The starting design is a nanobody that lies across the strands of a BrnT family toxin, touching it with all three complementarity-determining regions (CDRs) while its framework rests against a helix near the toxin's C terminus.

Target sequence: MAKARFEWDSEKDQDNQKKHGVSFASAQFSFTDPNRVIAEDLSHSGTEKRYYCFGRVRDGILTVRFTYRGQVIRIFGAGYWRKGRQIYEQENKIHKRASRKIKDRY

Starting nanobody: QVQLQESGGGLVQPGGSLRLSCAASGFGFDLYQMSWVRQAPGEGREWVSSIDGFSGRTYYADSVKGRFTIARDNVKNTLYLLMDSLKSDDTAVYYCARRHVLRNRYSWGQGTQVTVSS

This is the structural model for those sequences.
């Protein structure tokens, strides 16, 4: 399977490091977590779809904000976000139950 | 917008094989984990198998491990389920599914009937 390619704006990366202590170079590794969760940002109002990746990086679950075009992931934000951790954990509970045992209903 | 169309079901004898397909459109197919789910008569929906986007890692329910193979073609935006060693318990309508994480729901196709009967 071809590897995803990453890009980002260097000024946004520097700003993110100042504000949240996370580089986009580090954030790309959330996509290597086999338990990562991809979600579409429901508050999209522009022409370009926005996404979240929730994935383990180092000691926590990182929330990465990105756009996707031409098989390239463009990162524009990242941080250790409590709600993103909760979504990651909830989705992985559903996934693990489904891979081991039948649920009563959907 | 999300459209999923399953095909390839049919009547087959125990021990037989089938290959299901699901044509996907209206979303960035290669980003998303895709799943097969089945519903036997009078039963709730049962998860069968999933395949991740990007990595292509696969997951199977215990009841189908070693018999079913999930695959995807990200060029054709198509999901597959190769079913071998079919048993009567595999009789069900098979659905292609995509998870909508933040809305806590799935998109489904119309399903394709698989009947395993001697």
């Amino acid at each position: 399977m071809a590897k995803a390619r990453f890009e980002w704006d260097s000024e946004k990366d520097q700003d993110n490091q100042k504000k949240h202590g996370v580089s986009f170079a580090s954030a790309q590794f959330s996509f290597t977590d086999p338990n990562r969760v991809i979600a579409e940002d429901l508050s999209h109002s522009g022409t370009e779809k926005r996404y979240y990746c929730f994935g383990r990086v180092r000691d926590g679950i990182l929330t990465v904000r990105f756009t996707y075009r031409g098989q390239v992931i463009r990162i524009f934000g990242a941080g250790y976000w409590r709600k993103g951790r909760q979504i990651y954990e909830q989705e992985n509970k559903i996934h693990k139950r489904a891979s081991r045992k039948i649920k009563d209903r959907y | 917008q999300v459209q999923l169309q399953e095909s390839g079901g049919g009547l087959v004898q125990p021990g037989g094989s089938l290959r299901l397909s699901c044509a996907a459109s209206g979303f960035g197919f290669d980003l998303y984990q895709m799943s097969w789910v089945r519903q036997a008569p009078g039963e709730g929906r049962e998860w069968v198998s999933s395949i991740d986007g990007f990595s292509g890692r696969t997951y199977y329910a215990d009841s189908v491990k070693g018999r079913f193979t999930i695959a995807r073609d990200n060029v054709k935006n198509t999901l597959y389920l190769l079913m071998d060693s079919l048993k009567s318990d595999d009789t069900a309508v098979y659905y292609c599914a995509r998870r909508h994480v933040l809305r806590n729901r799935y998109s489904w196709g119309q399903g394709t009937q698989v009947t395993v009967s001697s």

Residues are numbered sequentially along each chain, without an antibody numbering scheme. All structures and all effects on binding described here are computed, and none has been measured.

In CDR1, Asp30 hydrogen-bonds to target Tyr68, and Leu31 lies against target Tyr51 and Tyr68. CDR2 forms a backbone hydrogen bond from Gly53 to target Arg36, and CDR3 combines hydrophobic contacts around target Ala39 with a salt bridge to target Glu91. Each mutant is compared with the working design, meaning the best sequence up to that point.

The first mutant, p.Leu102Lys, replaces a CDR3 leucine that nestles against target Ala39, Leu42 and Tyr52. The modelled interface deteriorates sharply, and no reliable pose is obtained. A charged amine is probably hard to accommodate on this largely nonpolar patch.

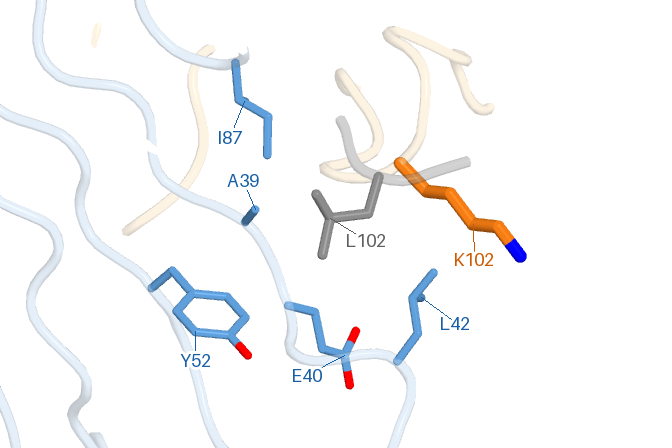
The p.Leu102Lys mutant is overlaid on the earlier pose, with the old side chain in gray, the new one in orange and target residues, including Ala39, Leu42 and Tyr52, in blue. Only one of the repeated predictions is pictured each time, with dashes for its possible hydrogen bonds; the text counts only contacts that most of the models share.

In CDR2, p.Phe54Tyr adds a hydroxyl to a ring that contacts target Ala4, Phe31, Arg36 and Ile73. The result is a large deterioration, with the nanobody's placement left uncertain. The hydroxyl may lack room or a hydrogen-bonding partner among these mostly hydrophobic neighbours.

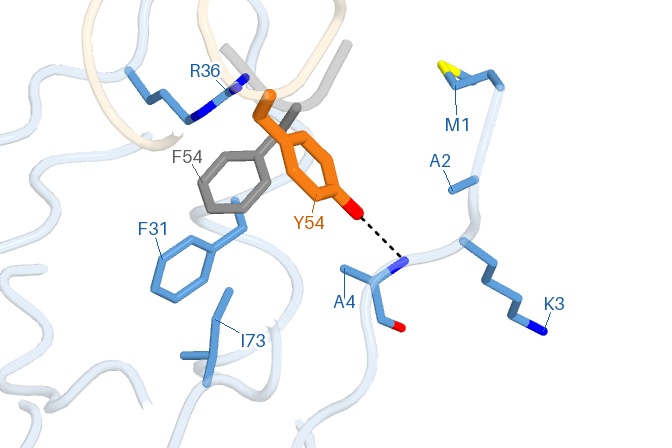
The p.Phe54Tyr site is shown with target Ala4, Phe31, Arg36 and Ile73.

Nearby, p.Gly56Lys puts a long side chain at a CDR2 position with no stable target contact. The modelled interface deteriorates. There is no dependable pose to interpret, although the loop may need the backbone freedom of glycine.

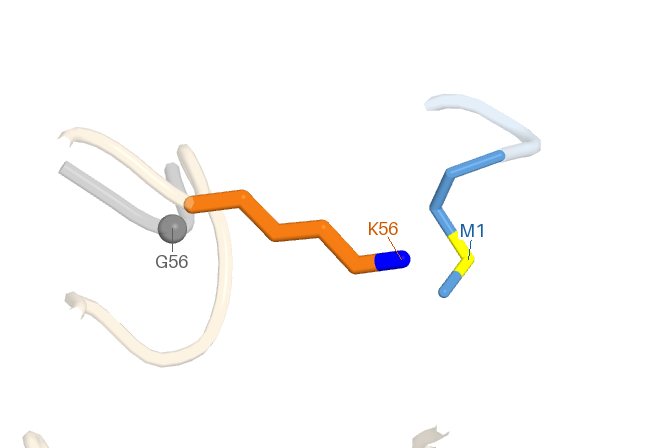
The p.Gly56Lys site is shown beside target Met1.

The mutation p.Phe54Leu exchanges the ring lying against target Ala4, Phe31, Arg36 and Ile73 for a smaller aliphatic group. The modelled interface improves, and this mutant becomes the working design. Leu54 keeps the contact with target Phe31, while binder Tyr32 now meets target Tyr51 and binder Val37 meets target Ile102. Less bulk at this position may let the rest of the nanobody settle more closely.

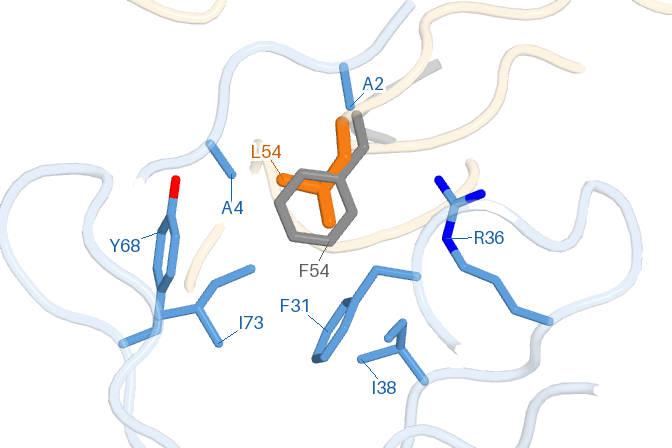
A close-up of p.Phe54Leu includes target Phe31, Arg36, Tyr68 and Ile73.

With Leu54 in place, p.Arg57Trp alters a CDR2 arginine that leans on target Pro34. The modelled interface deteriorates markedly. Trp57 finds no lasting partner and the pose shifts, bringing binder Leu31, Asp52 and Leu54 into contact with target Arg36. Binder Gly53 loses its hydrogen bond to that arginine, binder Tyr32 leaves target Tyr51, and the salt bridge from binder Arg99 to target Glu91 breaks. The new contacts apparently do not compensate for those lost.

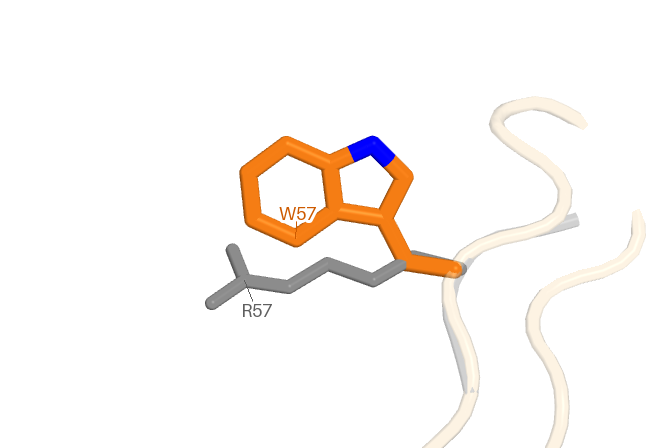
For p.Arg57Trp, the earlier binder is overlaid on the new pose, with no target residue near enough to draw.

In CDR1, p.Gly26Thr changes a glycine that has no persistent contact with the toxin. The modelled interface improves, and Thr26 is carried forward with Leu54. The threonine makes no stable contact either, and binder Arg57 loosens from target Pro34. The contacts do not explain the gain, though an effect on loop conformation is possible.

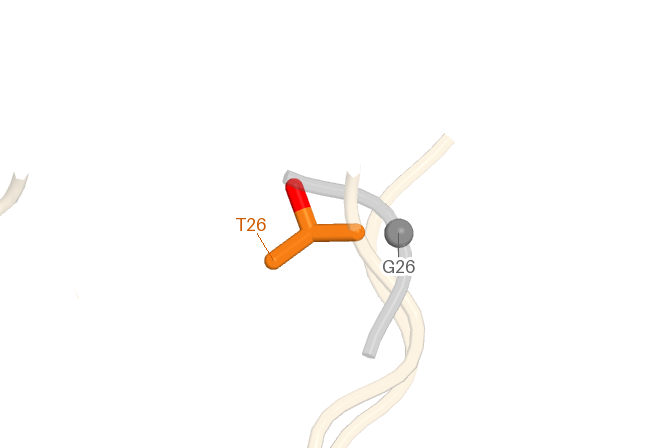
The p.Gly26Thr site is shown with no target residue in drawing range.

The mutant p.Arg57His replaces the arginine that now only grazes target Pro34. The modelled interface is essentially unchanged, so the working design keeps arginine. His57 has no regular partner, although elsewhere the nanobody's Tyr106 meets the toxin's own Tyr106. Position 57 thus seems to contribute little directly, even though it accommodates tryptophan poorly.

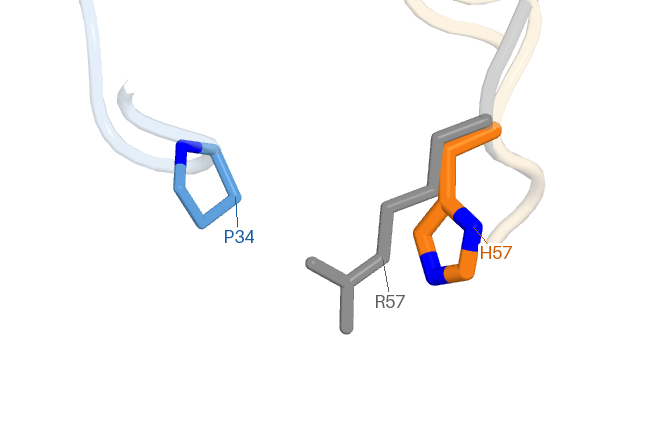
The p.Arg57His site is shown with target Pro34.

In CDR3, p.Arg99Trp substitutes an aromatic ring for the arginine that forms a salt bridge with target Glu91. The modelled interface deteriorates. Trp99 hydrogen-bonds to the same glutamate and lies against target Arg100 and Arg105, but a neutral indole probably cannot replace the attraction between opposite charges.

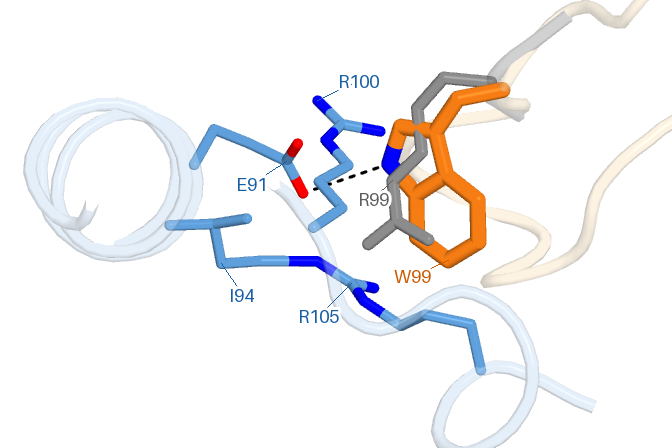
A close-up of p.Arg99Trp includes target Glu91, Ile94, Arg100 and Arg105.

The mutation p.Leu102Val shortens the side chain that contacts target Ala39, Leu42 and Tyr52. A severe deterioration follows, and the nanobody cannot be placed with confidence. Valine is still hydrophobic, so the likely cause is its shorter reach or its branching next to the backbone.

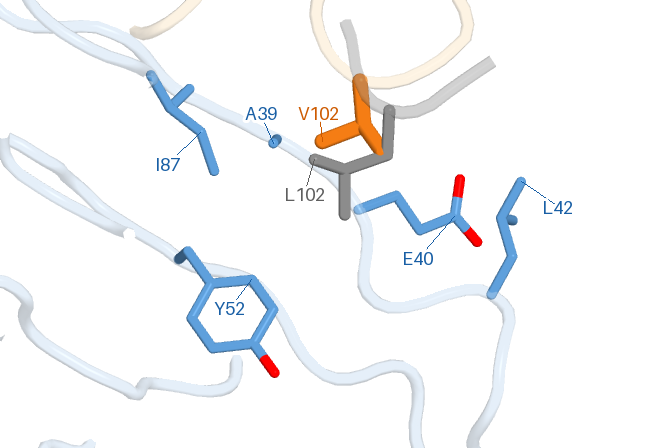
The p.Leu102Val site is shown with target Ala39, Leu42, Tyr52 and Ile87.

Against the same target residues, p.Leu102Ile preserves the size of leucine but moves its branch to the β-carbon. The modelled interface deteriorates greatly here too. Ile102 still touches target Ala39 and Tyr52 but no longer Leu42, which suggests that this patch selects for shape as well as hydrophobicity.

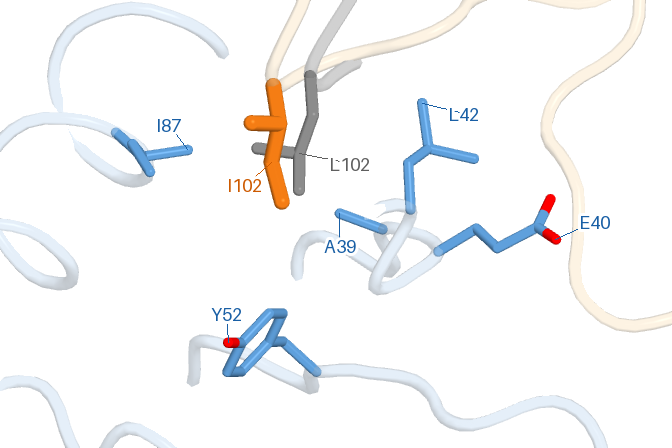
Target Ala39, Leu42, Tyr52 and Ile87 are drawn around p.Leu102Ile.

The mutant p.Leu54Ile makes the same exchange in CDR2, where the working design's leucine now rests on target Phe31 and Tyr68. The deterioration is again large. Ile54 retains only Phe31, and the hydrogen bond from binder Gly53 to target Arg36 disappears. A β-branch may disturb the adjacent backbone that makes this bond.

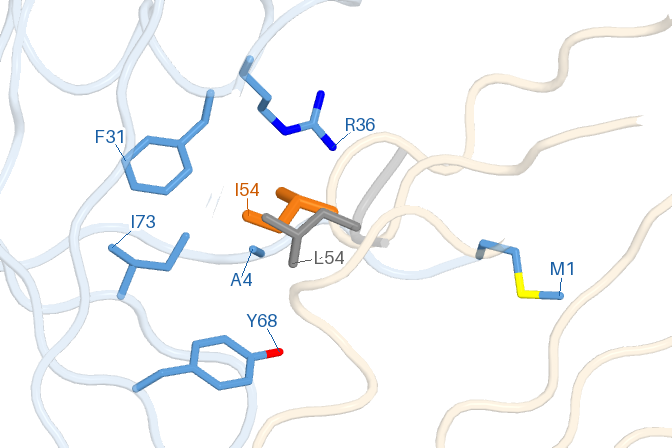
A close-up of p.Leu54Ile includes target Phe31, Arg36, Tyr68 and Ile73.

In CDR1, p.Tyr32Phe removes the hydroxyl from a ring that contacts target Tyr51. The modelled interface improves, and the mutation joins the working design. Phe32 lies against target Ile38, Ala39 and Glu40 as well as Tyr51, and binder Arg98 gains a salt bridge to target Glu40. With no polar group to bury, the ring can plausibly sit closer to the strand and allow the charged pair to form beside it.

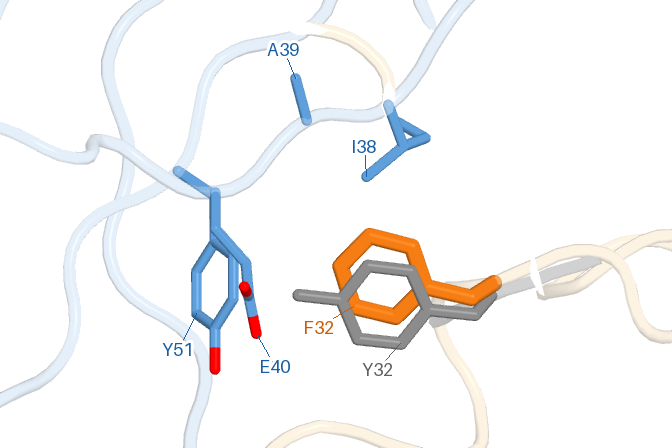
The p.Tyr32Phe site is shown with target Ile38, Ala39, Glu40 and Tyr51.

The mutation p.Ser55Asp introduces a negative charge where a CDR2 serine brushes target Met1 and Arg36. The modelled interface stays about level, and serine is retained. Asp55 does form a salt bridge with target Arg36, but the cost of stripping water from the charges may cancel the benefit.

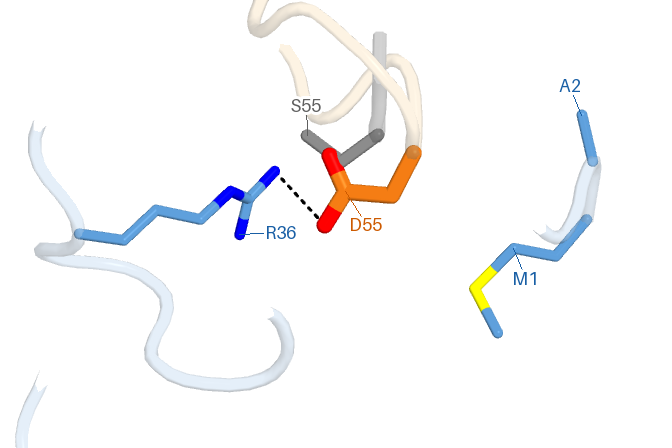
Target Met1, Ala2 and Arg36 are drawn beside p.Ser55Asp.

In CDR3, p.Val101Ile enlarges a valine that sits against target Val37, Ala39 and Glu91. The modelled interface deteriorates. Ile101 keeps the same partners, but framework Trp47 loses its contact with target Ser99. The extra carbon may nudge the nanobody away from the helix.

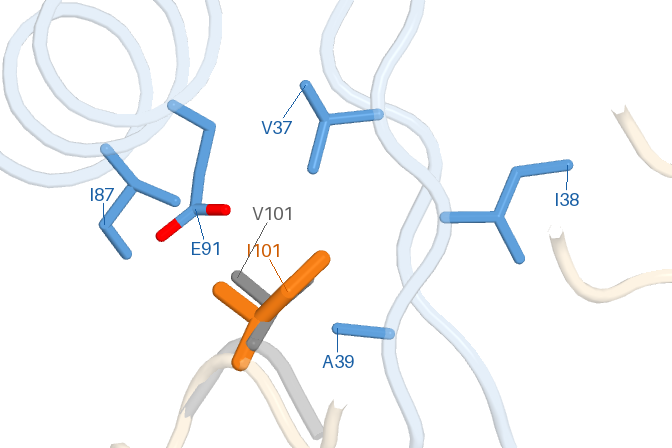
A close-up of p.Val101Ile includes target Val37, Ala39, Ile87 and Glu91.

The mutant p.Leu54Asp places a carboxylate where leucine now makes only glancing contact with target Met1, Phe31, Arg36, Tyr68 and Ile73. The modelled interface deteriorates steeply. Asp54 forms a salt bridge with target Arg36, while binder Gly53 loses its bond to that residue. The aspartate may draw the arginine away from the backbone, and it probably suits the nonpolar neighbours poorly.

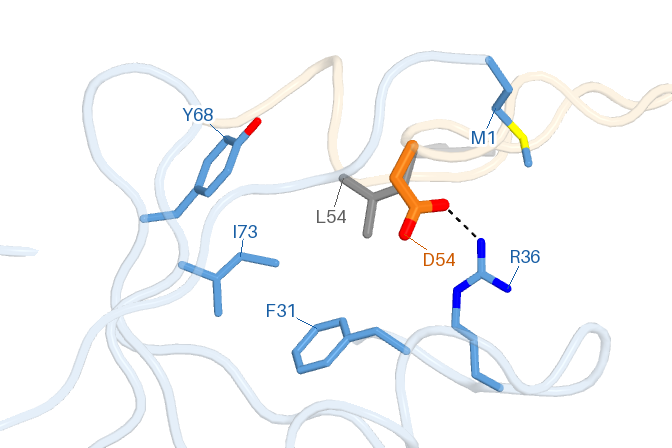
The p.Leu54Asp site is shown with target Met1, Phe31, Arg36, Tyr68 and Ile73.

The mutation p.Val101Asn puts an amide in place of the valine that contacts target Val37, Ala39 and Glu91. It causes a large deterioration and leaves no trustworthy pose. Asparagine would probably give up hydrogen bonds to water without finding replacements on the nonpolar side chains of this strand.

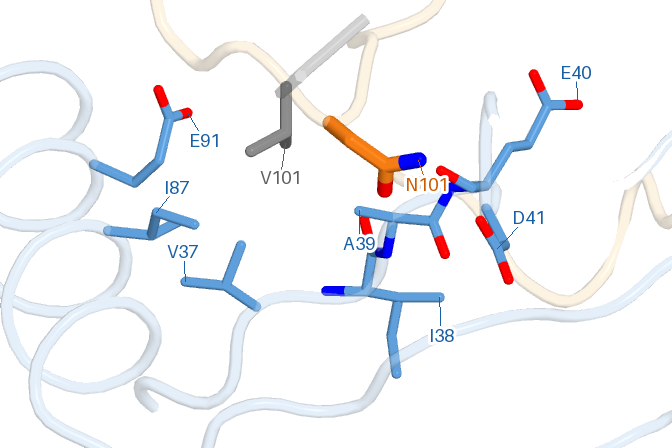
The p.Val101Asn mutant is overlaid on the earlier pose, with target Val37, Ala39, Ile87 and Glu91 among the residues drawn.

The best design of the series is therefore p.Gly26Thr/p.Tyr32Phe/p.Phe54Leu. Its interface is predicted with confidence and is greatly improved over the modelled interface of the starting design.

Final nanobody: QVQLQESGGGLVQPGGSLRLSCAASTFGFDLFQMSWVRQAPGEGREWVSSIDGLSGRTYYADSVKGRFTIARDNVKNTLYLLMDSLKSDDTAVYYCARRHVLRNRYSWGQGTQVTVSS

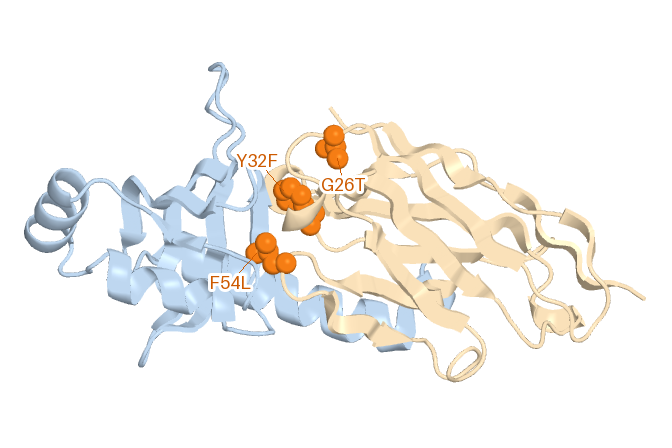
The whole final complex is shown with the target in pale blue, the binder in pale orange and the side chains of p.Gly26Thr/p.Tyr32Phe/p.Phe54Leu as orange spheres.

Against this toxin, the predictions favor closely fitted hydrophobic side chains along the strands, bordered by specific polar contacts. In CDR3, they favor leucine at position 102, against target Ala39, Leu42 and Tyr52, and valine at 101, against target Val37 and Ala39. Binder Arg98 and Arg99 pair with target Glu40 and Glu91, respectively. In CDR1, phenylalanine is preferred to tyrosine at 32, and threonine to glycine at 26 despite its lack of a stable contact. In CDR2, leucine is preferred at 54, with the Gly53 backbone bond to target Arg36 intact. Binder Asp30 and Leu31 also cover target Tyr68, and framework Arg45, Trp47 and Trp108 meet the toxin's C-terminal region, although none of these positions is varied here.

The predictions disfavor charge or β-branching at binder positions 54 and 102, tyrosine at 54, a larger or polar residue at 101, lysine at 56, and tryptophan at 57 or 99. They show no benefit from an added salt bridge to target Arg36, and favor keeping the existing backbone hydrogen bond and the nonpolar fit around it.